Reading a nanobody interface with nucleoside 2-deoxyribosyltransferase

The surface this nanobody covers is made of helices and connecting loops, with many charged and polar side chains and a few hydrophobic ones. It belongs to a nucleoside 2-deoxyribosyltransferase from the bacterial candidate phyla. All structures and binding changes described here are computed, not measured in a laboratory.

Target sequence: MPTIAICSSADFYEQVNEIADQLTELGYTPIVPHTAKVMKESGDYEVSHYKTWFDNADNYNKKAELMTKHFKEIEKSDSILVVNEAKHGIPNYIGPNVLMEMAIAFYLGKPIYILNELPENSAFEEELKGFMPTVLGGQLEAIQ

Starting nanobody: EVQLVESGGGLVQAGGSLRLSCVASGITISNDQLAWYRQPPGNERDWVATIGTGGADYADSVKGRFTVSRDNAKNTLYLQMNSLEPEDTATYYCWDMDHIIWGQGTLVTVSS

Folding the sequences together gives this model.
């Protein structure tokens, strides 16, 4: 079964869990971010309840651990799916964590699927286009 | 066997204090993200506080009254609850976010 690592702002993790179920029905093995699994088990999708790193360098060890874990999940996957929904009125939102994950997938030669259109007026427009992602137009069935 | 066991709940009068404990066995919680949730009677489970290795954050309704802490030598998470109000009446659960394990809960009843 092809594996797909899901990359998303934590704001979309409720949708990510739903999309993972849909990917499974389509015959893929989705790899869901750790915190999305934690949120599913708690039923609490408020992102601020899961962040404990602060303005102390020692507090960022957990952030680094989570980033490393997800980069390793991308490395083990066949492809990635970027879930880019609207955040605070910004459509098709891609933040810096997802940009870094796309860069990892790009460097490793992994296909990059993006659920919705590329964000307009993004500070990262050239980088996003340079990754040559496959835009699905909201249709998970378009994954190859 | 891996489990989290809460204790220290009970009946207390408004304005009183309680200290809840959550003892972990079968896992080490020293580097984990941990939380307290509570479920008032007939209601959904609500977030109370989260503690990581370097700090904690609290729901607005308990900020200044509740303090979360841990003792790594005892593999135990604590919730100190001061200035209790009837609205604090709930079953309190500890939650390990790294291992994705809930405790079984301890009931706190605050009488007016």
């Amino acid at each position: 079964m092809p594996t797909i690592a899901i990359c998303s702002s934590a704001d979309f993790y409720e949708q990510v869990n739903e999309i993972a179920d849909q990917l499974t029905e389509l015959g893929y093995t989705p790899i869901v971010p750790h915190t999305a699994k934690v949120m599913k088990e708690s039923g609490d999708y408020e992102v601020s309840h899961y962040k404990t790193w602060f303005d102390n360098a020692d507090n960022y060890n957990k952030k680094a651990e989570l980033m490393t874990k997800h980069f390793k999940e991308i490395e083990k996957s066949d492809s990635i799916l970027v879930v880019n929904e609207a955040k605070h009125g910004i459509p098709n939102y891609i933040g810096p964590n997802v940009l870094m994950e796309m860069a990892i997938a790009f460097y490793l030669g992994k296909p990059i699927y993006i659920l919705n259109e590329l964000p307009e007026n993004s500070a990262f427009e050239e980088e996003l286009k340079g990754f040559m992602p496959t835009v699905l137009g909201g249709q998970l069935e378009a994954i190859q | 066997e891996v489990q989290l066991v809460e204790s220290g709940g009970g009946l207390v009068q408004a304005g009183g204090s309680l200290r809840l404990s959550c003892v972990a066995s079968g896992i080490t919680i020293s580097n984990d993200q941990l939380a307290w949730y509570r479920q008032p009677p007939g209601n959904e489970r609500d977030w109370v506080a989260t503690i990581g290795t370097g700090g904690a954050d609290y729901a607005d309704s308990v900020k200044g009254r509740f303090t979360v802490s841990r003792d790594n030598a005892k593999n135990t998470l604590y919730l100190q609850m001061n200035s209790l109000e009837p609205e604090d009446t709930a079953t309190y659960y500890c939650w390990d976010m790294d291992h994705i394990i809930w405790g079984q809960g301890t009931l706190v009843t605050v009488s007016s």

Numbering runs sequentially along each chain, not by an antibody scheme. Mutations are always in the binder, and target residues are marked as such.

In the starting design, our first lead, N31 and Q33 of the binding loop CDR1 reach target K62 and Y50, while T50 in CDR2 meets target H49. In CDR3, W95, M97 and I100 gather around target V38, and D98 pairs with target K62. Framework residues Y37, W47 and W102 touch target D44, H49 and S42, respectively.

1. G52N/W95M replaces a glycine that grazes target T52 and a tryptophan resting on target V38 and E41. Would ordering it give us a better binder? Prediction: yes, a better binder. N52 hydrogen-bonds to target T52, M95 extends its packing to target S42, and W102 gains a hydrogen bond to target E41, although CDR1 lets go of target K62. Flexible methionine may let its neighbours settle closer, but either mutation could explain the gain. This variant becomes the current lead.

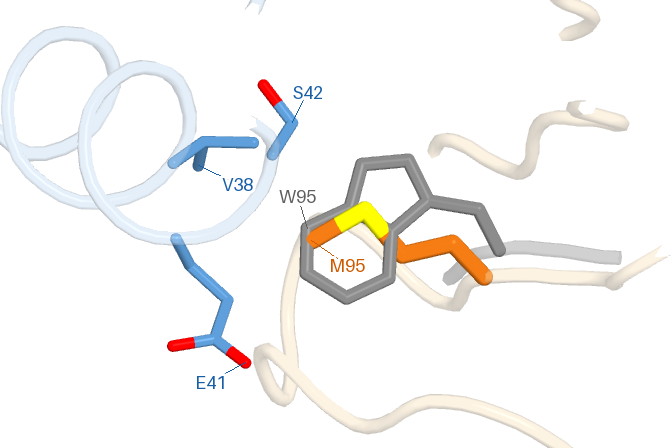
W95M beside target V38, E41 and S42, with the old side chain gray, the new one orange and target residues blue. Only one of the repeated predictions is pictured each time, with dashes for its possible hydrogen bonds; the text goes by what most predictions agree on, which may be fewer bonds.

2. T53V/G55K alters a threonine with no stable partner and a glycine brushing target N56. Is it a favourable change for binding? Prediction: neutral, neither favourable nor harmful. Both new side chains only skim the target, and G54 loses its backbone hydrogen bond to target N56. They seem too peripheral in this pose to help, and the lead stands.

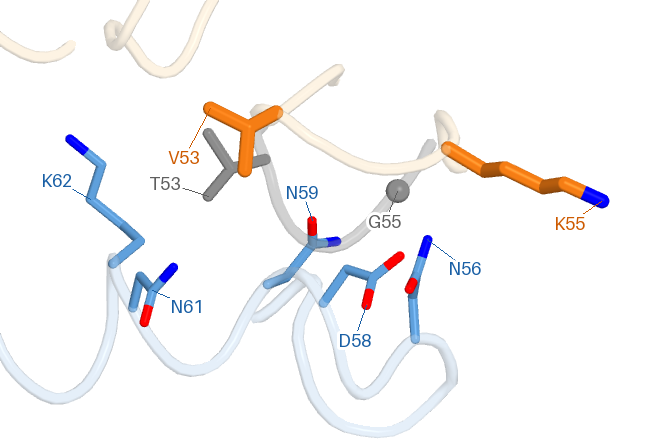
T53V/G55K near target N56, D58 and N59.

3. G55S/M97K changes that glycine again, along with a methionine that lies against target V38 and Y50 and bonds through its backbone to target H34. Can it be regarded as beneficial? Prediction: no, it is inconsequential. The binder adopts a different pose, with K97 hydrogen-bonding to the backbone of target H49 and K51 and S55 unengaged. The polar contacts may offset the lost packing. We keep the lead.

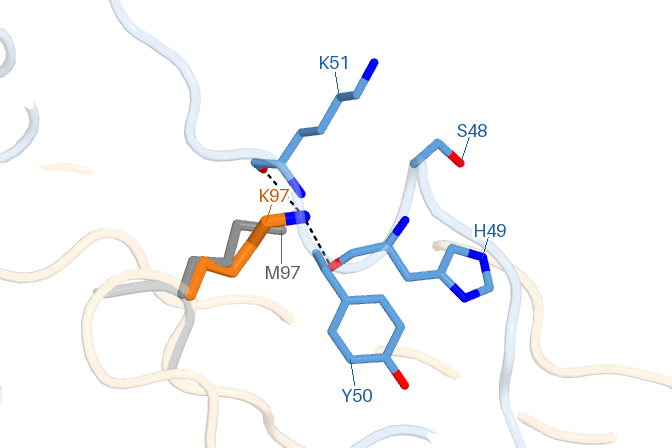
M97K near target H49, Y50 and K51, with the old binder laid onto the new pose.

4. G54L/D57S replaces the glycine bonded to target N56 and an aspartate just reaching target S48 and T52. Is it deleterious to binding? Prediction: no, it is neutral. L54 leans on target W53 and N59, while D98 loses its salt bridge to target K62. Gains and losses may cancel, and neither mutation is kept.

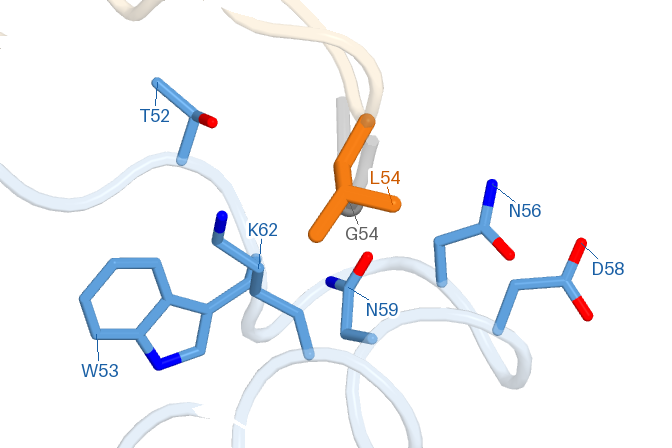
G54L beside target W53, N56 and N59.

5. Q33L/T50E replaces side chains that hydrogen-bond to the backbone of target Y50 and H49, respectively. Would it give us a better binder than we have now? Prediction: no, a far worse one. No reliable pose emerges, so there are no new contacts to read. Placing a charged glutamate against the target backbone could be costly, though the leucine may share the blame. The lead is unchanged.

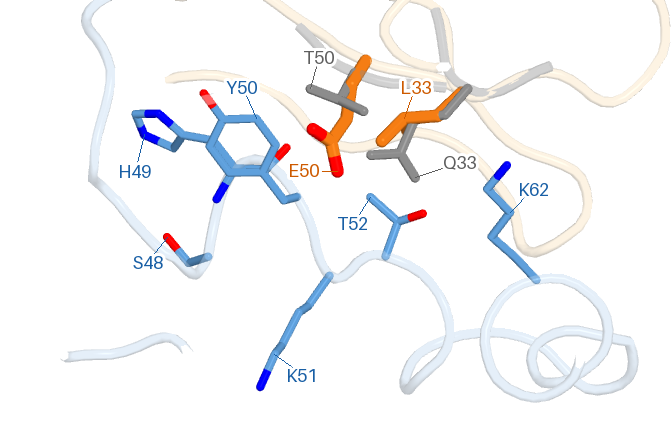
Q33L/T50E laid onto the earlier design's pose, near target H49 and Y50.

6. N52R/G55S changes the asparagine bonded to target T52 and the glycine beside target N56. Could you call this favourable for binding? Prediction: neither favourable nor harmful. R52 keeps the bond to target T52, adds one to the backbone of target Y50 and rests against target N59, to which S55 also bonds. Extra hydrogen bonds may only repay the cost of shedding water and ordering a long side chain. The lead stays.

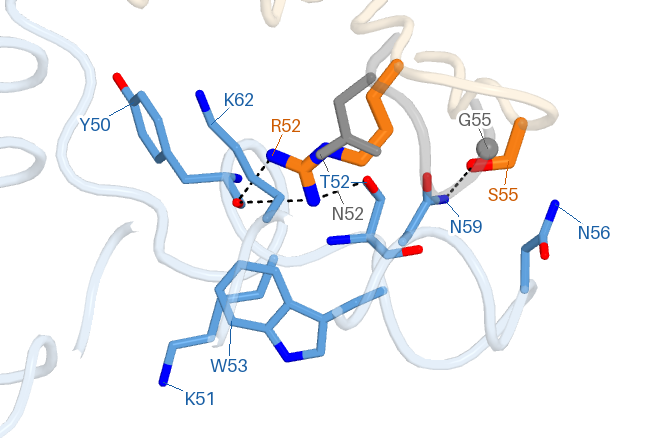
N52R/G55S with target Y50, T52 and N59.

7. N52G/T53S removes the side chain bonded to target T52 and trims the unpartnered T53. Does it benefit engagement of the target? Prediction: no, it makes little difference. S53 hydrogen-bonds to target N59 through both backbone and side chain, perhaps compensating for bonds lost to target T52 and N56. The lead retains N52 and T53.

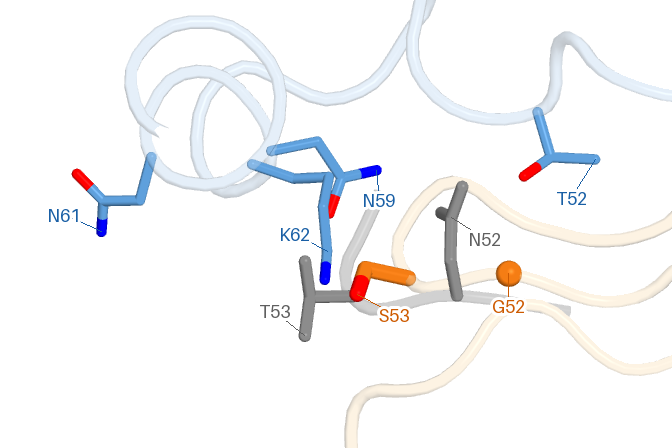
N52G/T53S beside target T52 and N59.

8. Q33I/M97I replaces the glutamine bonded to the backbone of target Y50 and the methionine covering target V38 and Y50. Is it deleterious? Prediction: no, it is neutral. I33 settles against target T52 and I97 reproduces the methionine's contacts, although M95 slips off target S42. Isoleucine appears an adequate substitute, but is not carried forward. Tolerance of a hydrophobic residue at 33 also casts suspicion on T50E in variant 5.

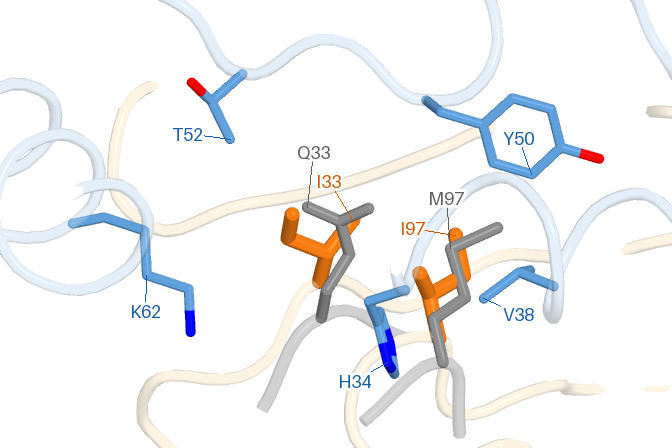
Q33I/M97I with target H34, V38, Y50 and T52.

9. G54S/D57G revisits the glycine bonded to target N56 and the aspartate skimming target S48 and T52. Would ordering it give us a better binder? Prediction: yes, a better one. S54 hydrogen-bonds to the backbone of target F54 and meets target N59, while G57 grazes target F54. N52 switches its bond to the backbone of target T52, Q33 adds one to that of target K51, and N31 regains target K62. Removing the aspartate may let CDR2 fit the target loop more closely, though neither mutation is tested alone. Both enter the current lead.

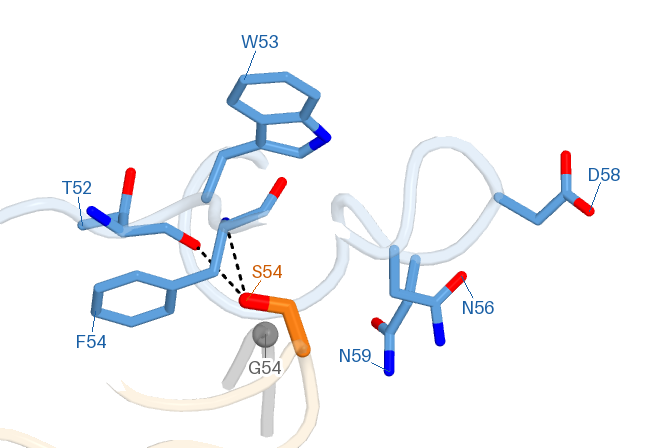
G54S beside target F54, N56 and N59.

10. Q33H/M95S changes the glutamine holding the backbone of target Y50 and K51 and the methionine spanning target V38, E41 and S42. Is this favourable for binding? Prediction: no, strongly unfavourable. H33 lies against target W53 and K62 instead, S95 makes no lasting contact, and CDR2 loses bonds to target F54 and N59. Serine is probably too small to cover the helix, and histidine may disturb the loop contacts. We keep the lead.

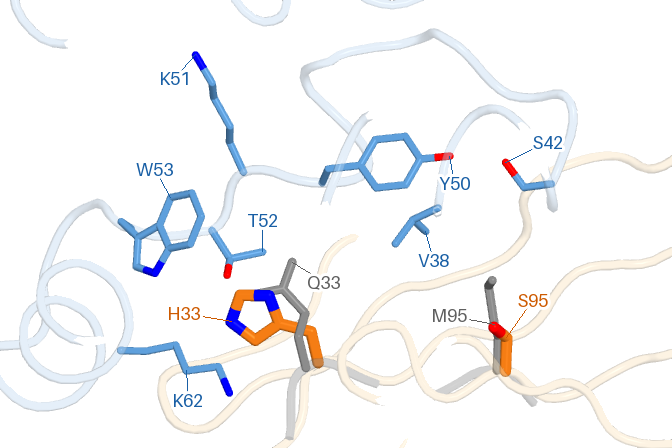
Q33H/M95S with target V38, S42, Y50, W53 and K62.

11. G55K/I100L replaces a glycine lightly touching target F54 and an isoleucine nestled among target H34, K37, V38 and E41. Can it be regarded as beneficial? Prediction: no, it is highly detrimental. K55 forms a salt bridge with target D55, but L100 loses target E41, and bonds to the backbone of target K51 and T52 disappear. Lysine was tolerated in variant 2, so any harm from it presumably depends on the altered CDR2 fit. The lead stands.

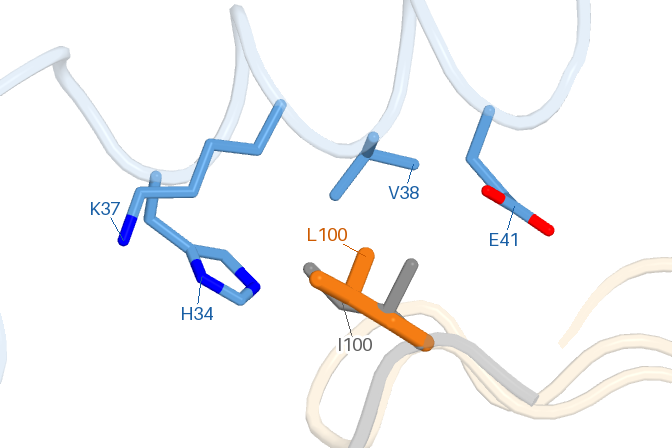
I100L among target H34, K37, V38 and E41.

12. G57T/D98N changes a glycine grazing target F54 and an aspartate that pairs with target K62 but sits near the negative target E65. Does it harm binding? Prediction: no, it is neutral. T57 rests on target T52 and F54, N98 only brushes target H34, and N31 and N52 lose contacts. Relief of charge repulsion may help balance the missing salt bridge. Neither mutation is kept.

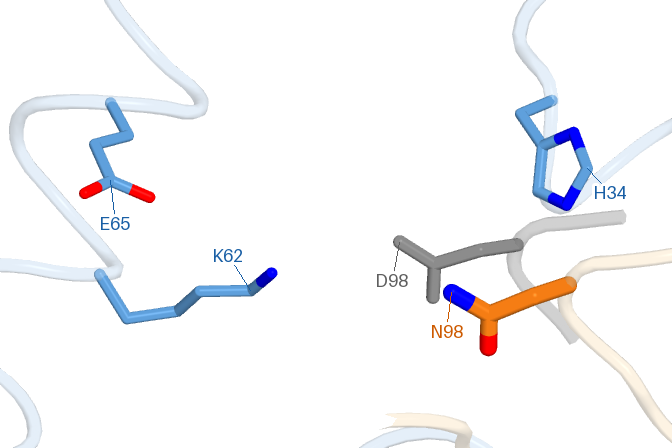
D98N near target H34, K62 and E65.

13. T50V/S54G removes the hydroxyls bonded to the backbone of target H49 and F54. Would it give us a better binder than the current lead? Prediction: yes, a better binder. V50 now packs against target F54, which N52 releases, and G54 lightly touches the target loop. Valine resembles threonine in shape but is nonpolar, which plausibly suits the aromatic ring, although the restored glycine may also contribute. This variant becomes the current lead.

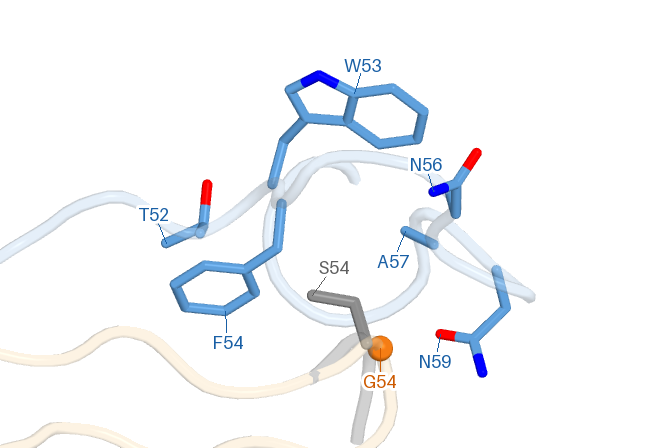
S54G beside target F54, A57 and N59.

14. N31Q/G54Y lengthens the residue whose backbone bonds to target K62 and enlarges the glycine skimming target F54, A57, D58 and N59. Is the change favourable? Prediction: no, markedly unfavourable. Y54 spreads over target D58, N59, N61 and K62, but Q31 disengages, V50 leaves target F54, and Q33 and Y37 lose bonds to target K51 and Y50. The ring may push this pose out of place, though leucine fitted an earlier lead and N31Q could also matter. The lead stays.

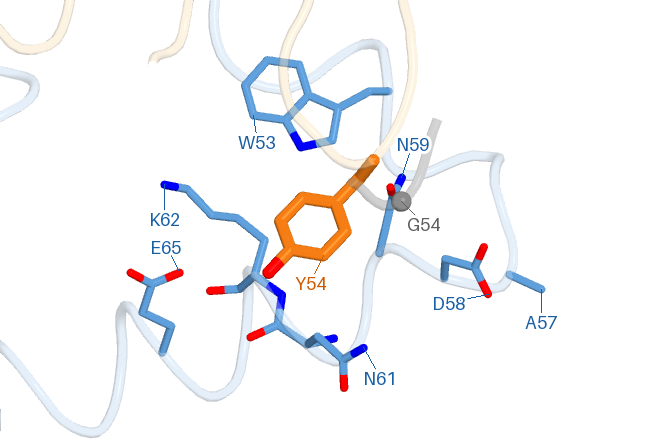
G54Y near target D58, N59, N61 and K62.

15. M97Y/I100L changes the methionine on target V38 and Y50 and the isoleucine on target H34, K37, V38 and E41. Is it beneficial for engagement? Prediction: no, it is inconsequential. Y97 preserves the methionine's contacts, while L100 again misses target E41 and a few contacts elsewhere lapse. Both sites seem to accept other hydrophobic shapes, which points toward G55K as the trouble in variant 11. The lead is unchanged.

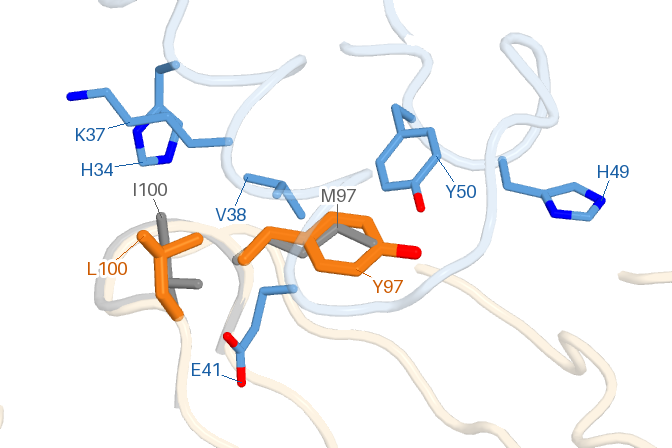
M97Y/I100L with target H34, V38, E41 and Y50.

16. G54S/D98E alters the glycine skimming the target loop and the aspartate paired with target K62. Is it deleterious to binding? Prediction: yes, deleterious. S54 makes only glancing contacts, E98 trades the salt bridge for a backbone bond to target H34, and Y37 loses target Y50. Glutamate may keep the cost of a negative charge without its reward, but its effect cannot be separated from the serine's. Neither is kept.

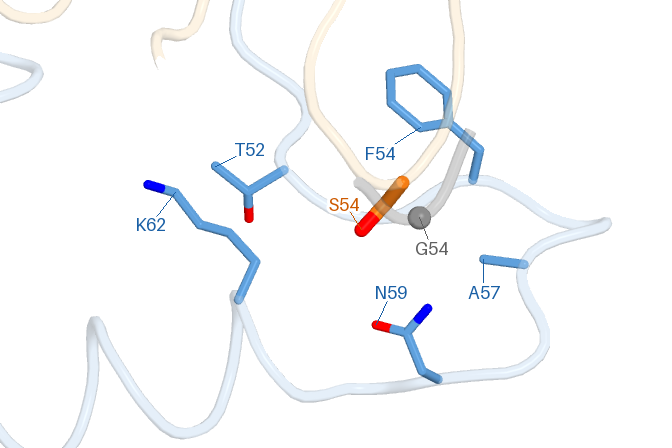
G54S near target T52, F54, A57 and N59.

17. G54A/G55R replaces two glycines that both brush target F54. Would ordering it give us a better binder? Prediction: no, a far worse one. A54 grazes target N59 and R55 bonds to the backbone of target D55, while N31, Q33 and Y37 lose hydrogen bonds to target K62, K51 and Y50. As in variant 11, a long positive side chain reaching target D55 may draw the binder off its other contacts. The lead stands.

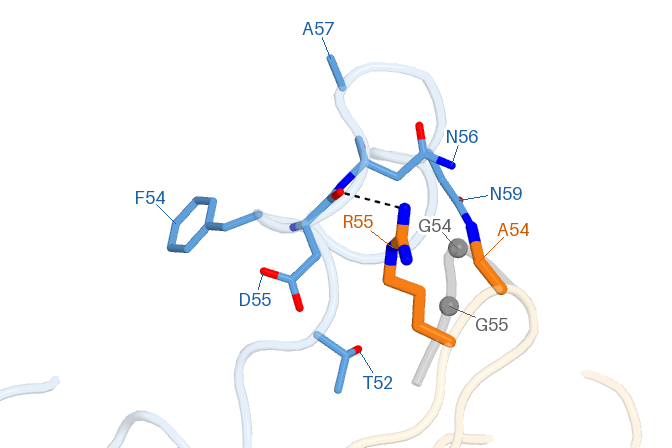
G54A/G55R beside target F54, D55 and N59.

The best design overall is variant 13, which carries T50V/G52N/D57G/W95M relative to the start. It is predicted to bind far better than the starting nanobody, and its interface is modelled with confidence.

Final sequence: EVQLVESGGGLVQAGGSLRLSCVASGITISNDQLAWYRQPPGNERDWVAVINTGGAGYADSVKGRFTVSRDNAKNTLYLQMNSLEPEDTATYYCMDMDHIIWGQGTLVTVSS

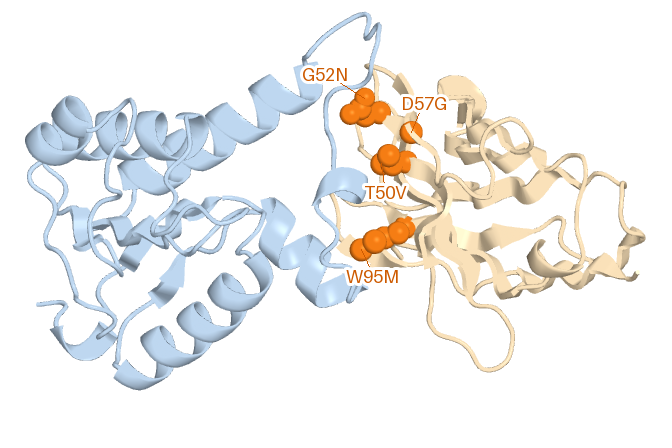
The final complex, with the target pale blue, the binder pale orange and side chains that differ from the start as orange spheres.

The predictions favour hydrophobic cover over the target helix around V38. Methionine serves at binder position 95, methionine, isoleucine or tyrosine at 97, and isoleucine or probably leucine at 100. Framework Y37, W47 and W102 extend this face to target D44, H49, E41 and S42. Binder D98 pairs with target K62, although a variant with asparagine there fares about as well.

Against the target loop, the predictions favour a compact CDR2, with valine at binder position 50 on target F54 and glycines at 54, 55 and 57. Binder Q33 and N52 supply hydrogen bonds to the target backbone, though each is replaceable in an earlier lead, while N31 and T53 hold target K62 and N59.

The changes to avoid, all judged in pairs, are a negative charge at binder position 50, a small polar residue at 95, glutamate at 98 and, once CDR2 sits against target F54, bulk at 54 or a long positive side chain at 55. Histidine at 33 and glutamine at 31 share that suspicion. On this surface, a new contact is not predicted to pay when it costs several that the binder already makes.